The target is a DUF4265 domain-containing protein from Gammaproteobacteria.

Target sequence: MTIKFSDVLDLFEMVNFGSPYDHQGYICKSTGKTYFYSEFGDNEEELPDDIDEEKYLMIPHKSELNLGRDLVFSFTMEHLPSEYEKIRSIFRSKGAYARFKSLLEASGKIEQWYKFETEHTEKALRDWCSVQDIEISG

Starting minibinder sequence: GGYWYDYDIYYANIDDYDTNNPDDVYKLVENILIDLSDSVDQFFDRIFKLLAVNTAKKIEKYFKALVKLQEKLLKLLAKAVKLYLKLIQ

Predicted complex (target, then binder):
Amino acid sequence: MTIKFSDVLDLFEMVNFGSPYDHQGYICKSTGKTYFYSEFGDNEEELPDDIDEEKYLMIPHKSELNLGRDLVFSFTMEHLPSEYEKIRSIFRSKGAYARFKSLLEASGKIEQWYKFETEHTEKALRDWCSVQDIEISG
Amino acid sequence: GGYWYDYDIYYANIDDYDTNNPDDVYKLVENILIDLSDSVDQFFDRIFKLLAVNTAKKIEKYFKALVKLQEKLLKLLAKAVKLYLKLIQ
Repeated sequence: MTIKFSDVLDLFEMVNFGSPYDHQGYICKSTGKTYFYSEFGDNEEELPDDIDEEKYLMIPHKSELNLGRDLVFSFTMEHLPSEYEKIRSIFRSKGAYARFKSLLEASGKIEQWYKFETEHTEKALRDWCSVQDIEISG
Repeated sequence: GGYWYDYDIYYANIDDYDTNNPDDVYKLVENILIDLSDSVDQFFDRIFKLLAVNTAKKIEKYFKALVKLQEKLLKLLAKAVKLYLKLIQ
């Protein structure tokens, strides 16, 4: 099956908004059509009645692709190595990402972080598509 | 990002708390308030990425998702506050 990468990325970003179990995403193996499920009922479309593992792929959550705090630490080692221990300490408590962003804004690195995050997210998601035998355009 | 701005550790789940213990319920209330703030922060992270591509329809999707998440969190907050007040009377 062939699907536009932008459609896969859009679904992935929606699935990873909010709590990890609020949203789920599926790709029909035969058509490449994407489906978004929300525990809140704000789906644009209802899921097909025949959702199953043989016919549909479930899009991974961000944690399954290691796009979490290890990515933050990798960025920090590359772009802010002198702040590495401080940033590790920040990520021991709730609200850490807001404090991380404040530190990046103060050091002028916030745009570099968004680029780094985007590039690594896209690479990981393209690798996932390859493992699943999804052909992508774009 | 991982644990700290995704979900598996930081969005409050009532099942992780002893709802008969007022100190646990108070901590649940505090964590819901943080979650309300963090969800707005996530929304703006998404908006920042989308403004580069000028996609109003996608922005509206994230706003609708934020509204629903805020509704969920506010309902949980109201329940948690009610439980707390009942436990300390």

All structures here are modelled, and every effect on binding is a computer's judgment of the predicted interface rather than a measurement.

Does F48->L make this a better binder in the prediction? No, it's no different. The binder's F48, in helix 2, rests against the target's Y114, while leucine finds no steady partner. The pose shifts, and the binder's D45 loses its hydrogen bonds to target Y97 and Y114, at no apparent cost. The starting design stays.

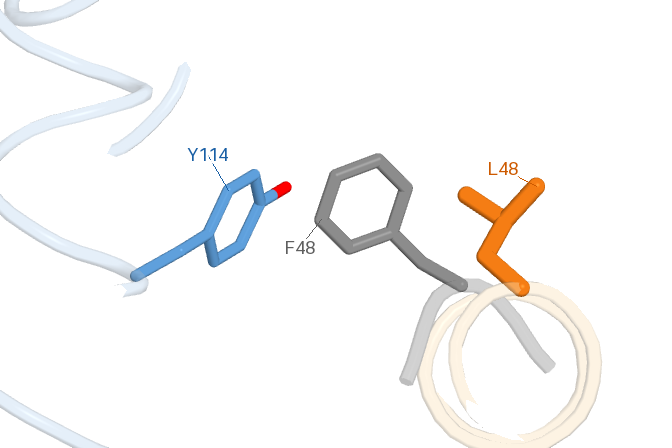
F48->L beside target Y114, with the old side chain gray, the new one orange and target residues blue. These views use one predicted model apiece and draw its polar contacts as dashes; the text follows the consensus of the predictions, so the two can differ.

Is the L66->F variant expected to keep, gain or lose binding? It is likely to keep it. Leucine and phenylalanine at this helix 3 position both touch the target's F17. The pose shifts, perhaps making room for the ring, but the extra bulk brings no benefit and leucine stays.

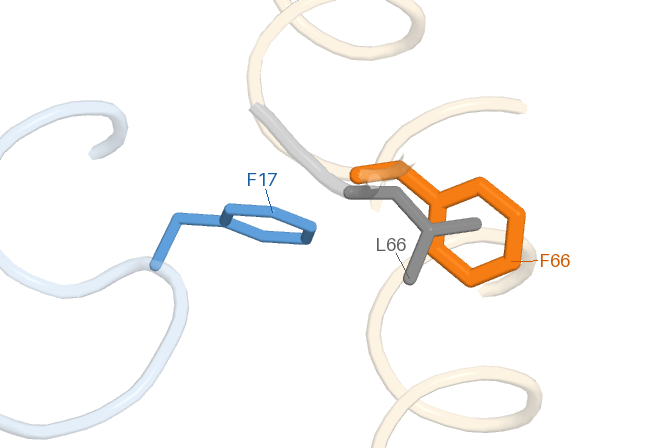
L66->F beside target F17.

Should D41->Q be avoided? Not necessarily; it is predicted to be neutral. Removing this helix 2 charge trades a salt bridge with target K101 for contact with target A98. In the shifted pose, the binder's Y7, Y10 and Y11 make new contacts, which may offset the loss. The mutation is not carried forward.

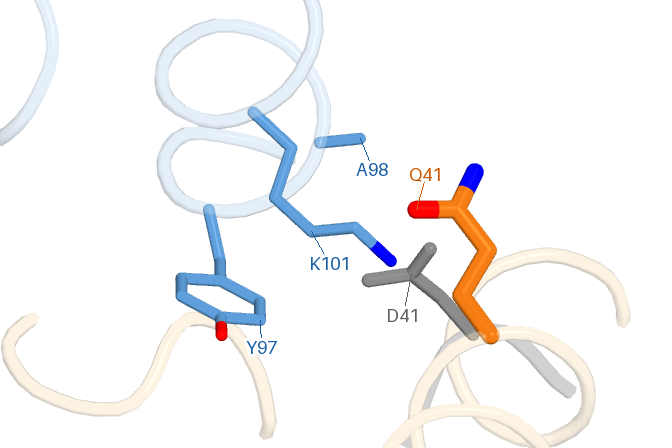
D41->Q with target Y97, A98 and K101.

Is Q42->T a gain-of-affinity mutation in the model? No, predicted affinity is about the same. Threonine preserves the contact between this helix 2 position and target F17, but lacks the longer glutamine's hydrogen bond to the backbone of target G18. The pose shifts and the change is tolerated, though not kept.

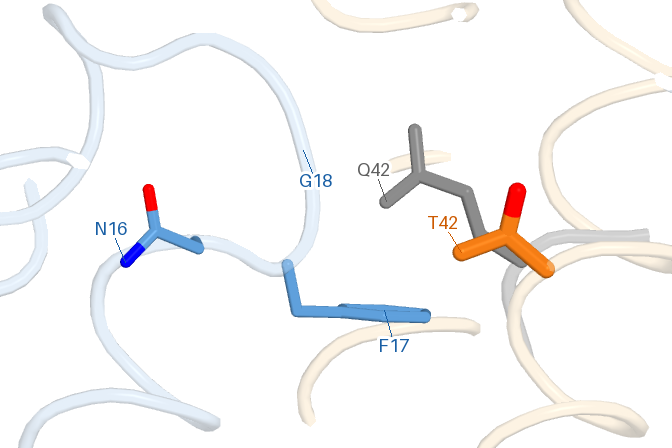
Q42->T with target N16, F17 and G18.

Would the K72->R variant be a stronger or a weaker candidate? Neither; its predicted binding seems equivalent. In helix 3, either positive side chain forms a salt bridge with target D22 and lies against target F40. Arginine appears to do the job lysine already does, so the starting design remains the best design so far.

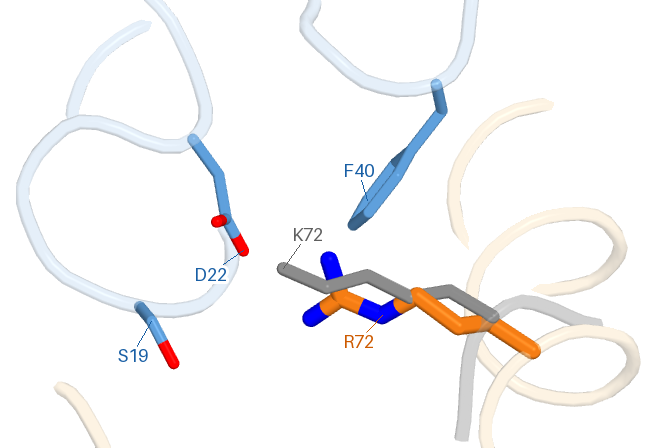
K72->R with target S19, D22 and F40.

Does T55->K improve predicted binding? Yes, it does. Threonine, in the loop before helix 3, has no steady contact with the target, whereas lysine forms a salt bridge with target D10. Its length and positive charge probably suit this acidic spot. The pose also shifts: the binder's Y10 meets target P20 and Y21, and its Y11 gains a backbone hydrogen bond to target S19. The mutation is carried forward.

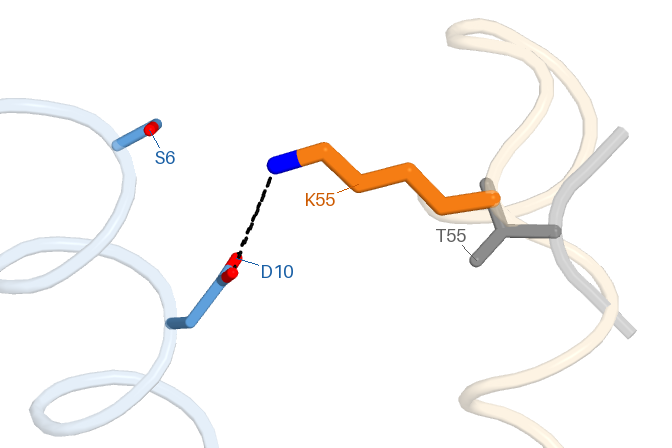
T55->K with target S6 and D10.

Is the F43->R variant expected to keep, gain or lose binding? It is likely to lose a great deal. The binder's F43, in helix 2, sits against target F17, and a charged side chain is probably a poor partner for that nonpolar ring. The variant cannot be placed reliably on the target, so its contacts are unknown. Phenylalanine stays.

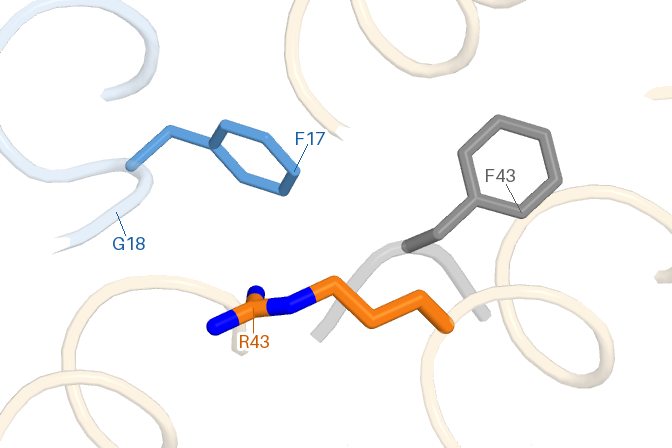
F43->R with target F17 and G18.

Should Y62->W be avoided? Yes, predicted binding drops. From helix 3, tyrosine touches target E13, M14 and F17 and hydrogen bonds to the M14 backbone. Tryptophan reaches the same residues without that bond, and the binder's Y10 loses touch with target P20 and Y21. A larger ring seems no substitute for the hydroxyl, and the mutation is dropped.

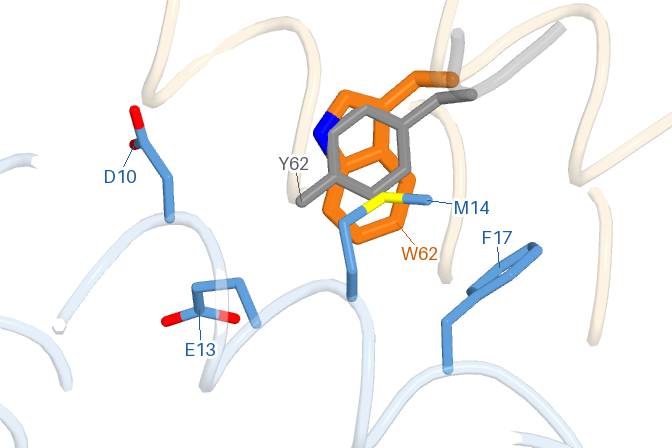
Y62->W with target D10, E13, M14 and F17.

Is Y5->V computed to raise affinity? No, it reduces predicted affinity. In the best design so far, this helix 1 tyrosine leans on target R69, which the shorter valine only grazes. The binder's Y11 also loses its backbone hydrogen bond to target S19. Valine may offer too little surface to the long arginine side chain, and tyrosine is retained.

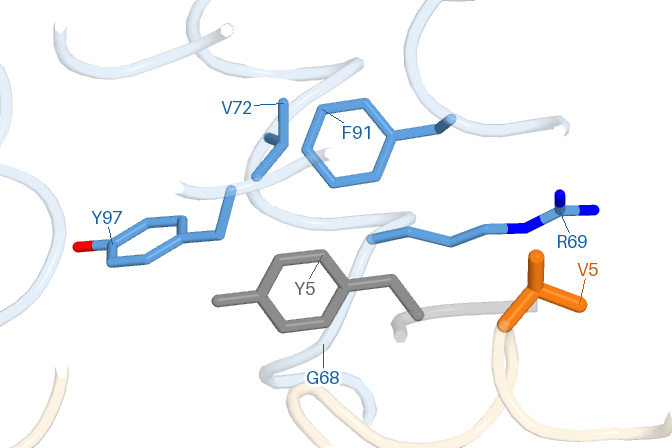
Y5->V with target G68, R69, V72, F91 and Y97.

Would L66->F, now alongside K55, give a stronger or a weaker candidate? Weaker, the prediction suggests. Position 66 still touches target F17, but binder Y5, Y11 and Q42 lose contacts with target R69, S19 and G18, respectively. The ring that is neutral in the starting design may fit this pose less easily. Leucine stays.

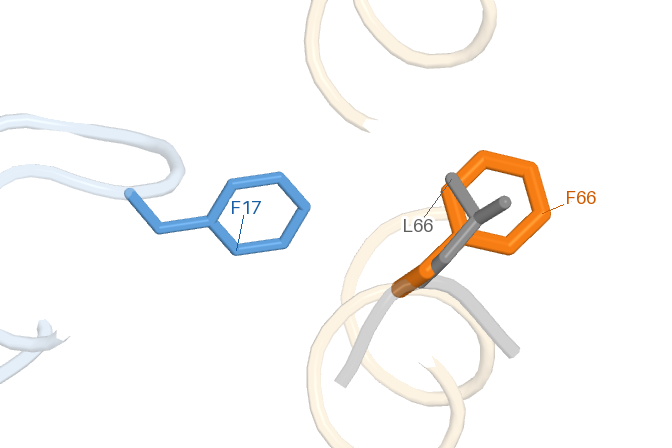
L66->F beside target F17.

Does L69->I make a better binder in the model? No, it's about the same. Leucine in helix 3 contacts target F40, and isoleucine, which branches closer to the backbone, touches target F17 as well. Contacts lost by the binder's Y5, Y11 and Q42 may cancel that gain. This round leaves the best design so far unchanged.

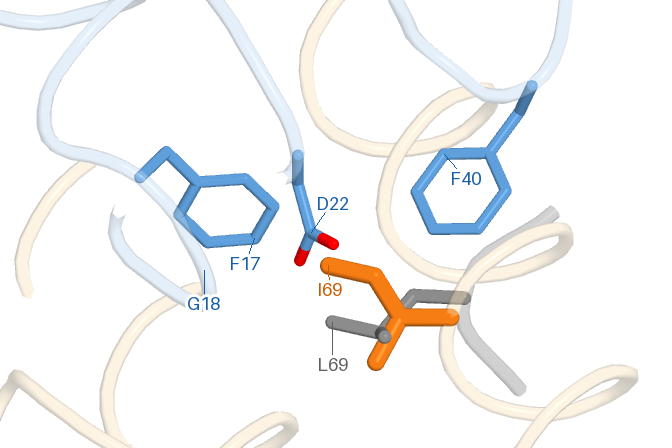
L69->I with target F17, G18, D22 and F40.

Is the Y62->H variant expected to keep, gain or lose binding? It is likely to lose binding. Histidine still touches target M14, but gives up the hydrogen bond to its backbone and the contacts with target E13 and F17. Together with the tryptophan round, this suggests that the position needs tyrosine's combination of ring and hydroxyl, which is retained.

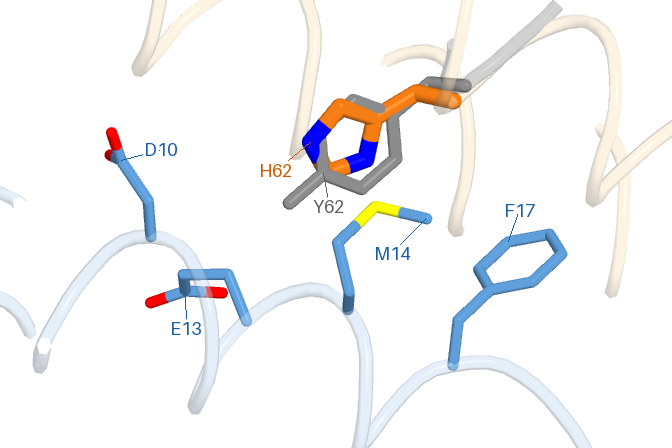
Y62->H with target D10, E13, M14 and F17.

Should D6->W be avoided? Yes, computed binding falls. The helix 1 aspartate only brushes target R69 and F91, while tryptophan settles against target Y97. However, binder Y10, Y11 and Q42 lose contacts along the target loop from G18 to P20. The bulky ring may disturb more than it adds, and it is not kept.

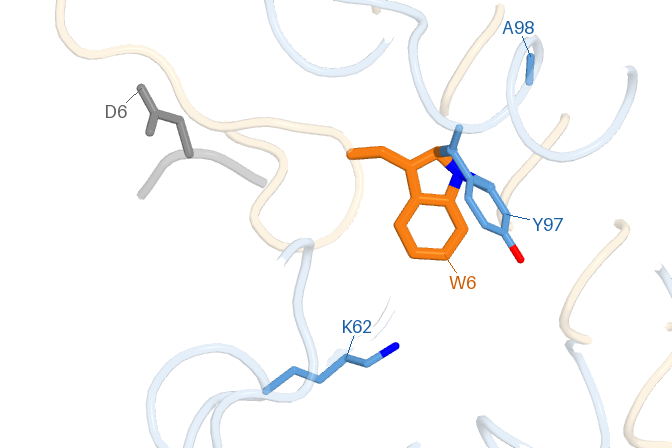
D6->W with target K62, Y97 and A98, the old binder laid onto the new pose.

Is Q42->F a gain-of-affinity mutation in the prediction? No, modelled affinity falls sharply. Glutamine lies against target F17 and G18 and hydrogen bonds to the G18 backbone; phenylalanine meets target Y97 instead. The binder's R46 loses its bond to the backbone of target E13 and ends up near the like-charged target K62. Since threonine is tolerated in the starting design without the G18 bond, bulk is the likelier problem. Glutamine stays.

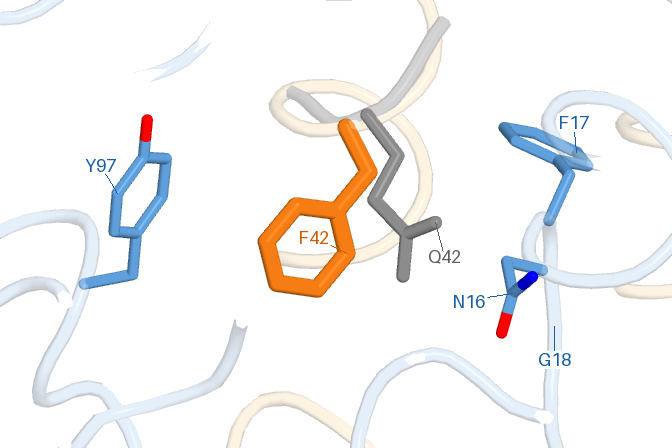
Q42->F with target N16, F17, G18 and Y97.

Would the D45->Q variant be a stronger or a weaker candidate? Weaker, going by the prediction. This helix 2 aspartate forms a salt bridge with target K101 and hydrogen bonds to target Y97 and Y114. Neutral glutamine exchanges these for a hydrogen bond to target E117, and the binder's K49 loses its salt bridge with target E13. The negative charge appears to matter, and aspartate is retained.

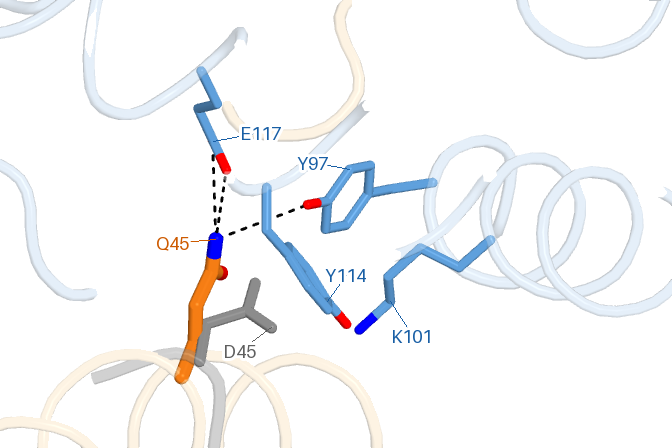
D45->Q with target Y97, K101, Y114 and E117.

Does F48->R make this a better binder in the model? Yes, it does. Arginine keeps the contact with target Y114 and adds a salt bridge to target E117, although the binder's D45 loses its hydrogen bond to that tyrosine. Leucine's earlier loss of the Y114 contact makes little difference, so the new charge pair is the likelier source of the gain. R48 joins K55 in the best design so far.

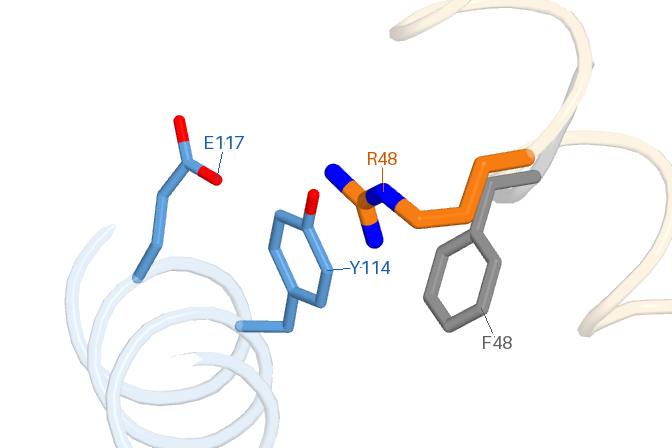
F48->R with target Y114 and E117.

Is L69->I, on the design carrying R48 and K55, expected to keep, gain or lose binding? It is likely to gain binding. Isoleucine again touches target F17 as well as F40. This time the binder's Y7 also gains contacts with target G68, V72 and Y97, and the losses seen in the earlier round do not accompany it. The mutation's value seems to depend on the rest of the interface, and here it is carried forward.

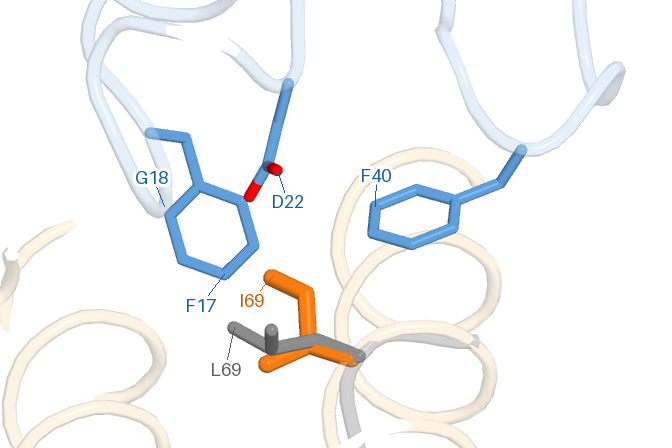
L69->I with target F17, G18, D22 and F40.

Should Y3->D be avoided? Not necessarily; its computed effect is neutral. This helix 1 tyrosine only skims target R92, and aspartate has no steady partner, so there is probably little to lose. A salt bridge appears between binder D8 and target K62 without a clear benefit, and the mutation is not kept.

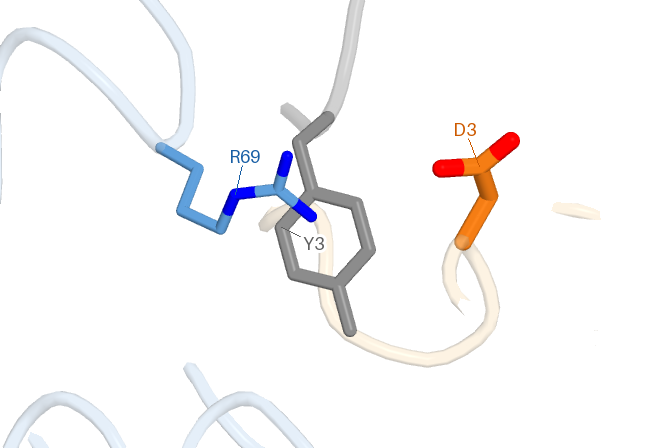
Y3->D with target R69, the old binder laid onto the new pose.

The best design overall carries F48->R/T55->K/L69->I and is predicted to bind far better than the start, with a confidently modelled interface.

Final sequence: GGYWYDYDIYYANIDDYDTNNPDDVYKLVENILIDLSDSVDQFFDRIRKLLAVNKAKKIEKYFKALVKIQEKLLKLLAKAVKLYLKLIQ

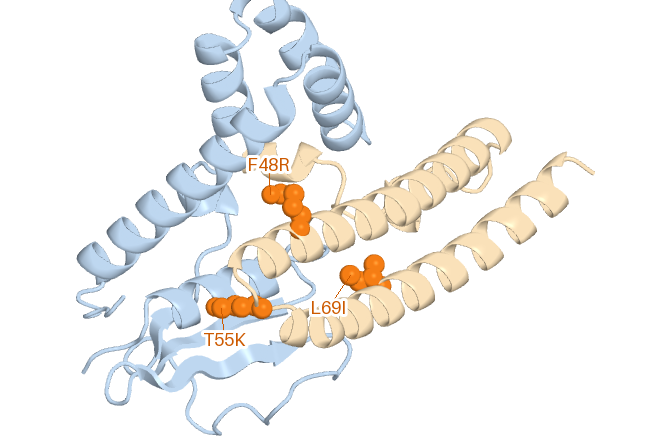
The final complex, with the target pale blue, the binder pale orange and the side chains that differ from the start as orange spheres.

The predictions favor a binder that surrounds the target's F17 with largely nonpolar side chains: F43, Y62, A65, L66 and I69, the last also reaching target F40. Binder position 62 does best with tyrosine, which also bonds to the target backbone, and position 42 suits a modest polar side chain.

Around that center, they favor complementary charges. The binder's K55 and K58 pair with target D10, its R46, R48 and K49 cover target E13 and E117, and its D45 pairs with target K101. Binder Y7, Y10 and Y11 extend the interface with aromatic contacts, while positions 3, 41 and 72 tolerate the mutations tried.

They disfavor arginine at binder position 43 and phenylalanine at 42 most strongly. Extra bulk at 6 or, once K55 is present, at 66 also fares worse, as do valine at 5, histidine or tryptophan at 62, and glutamine at 45.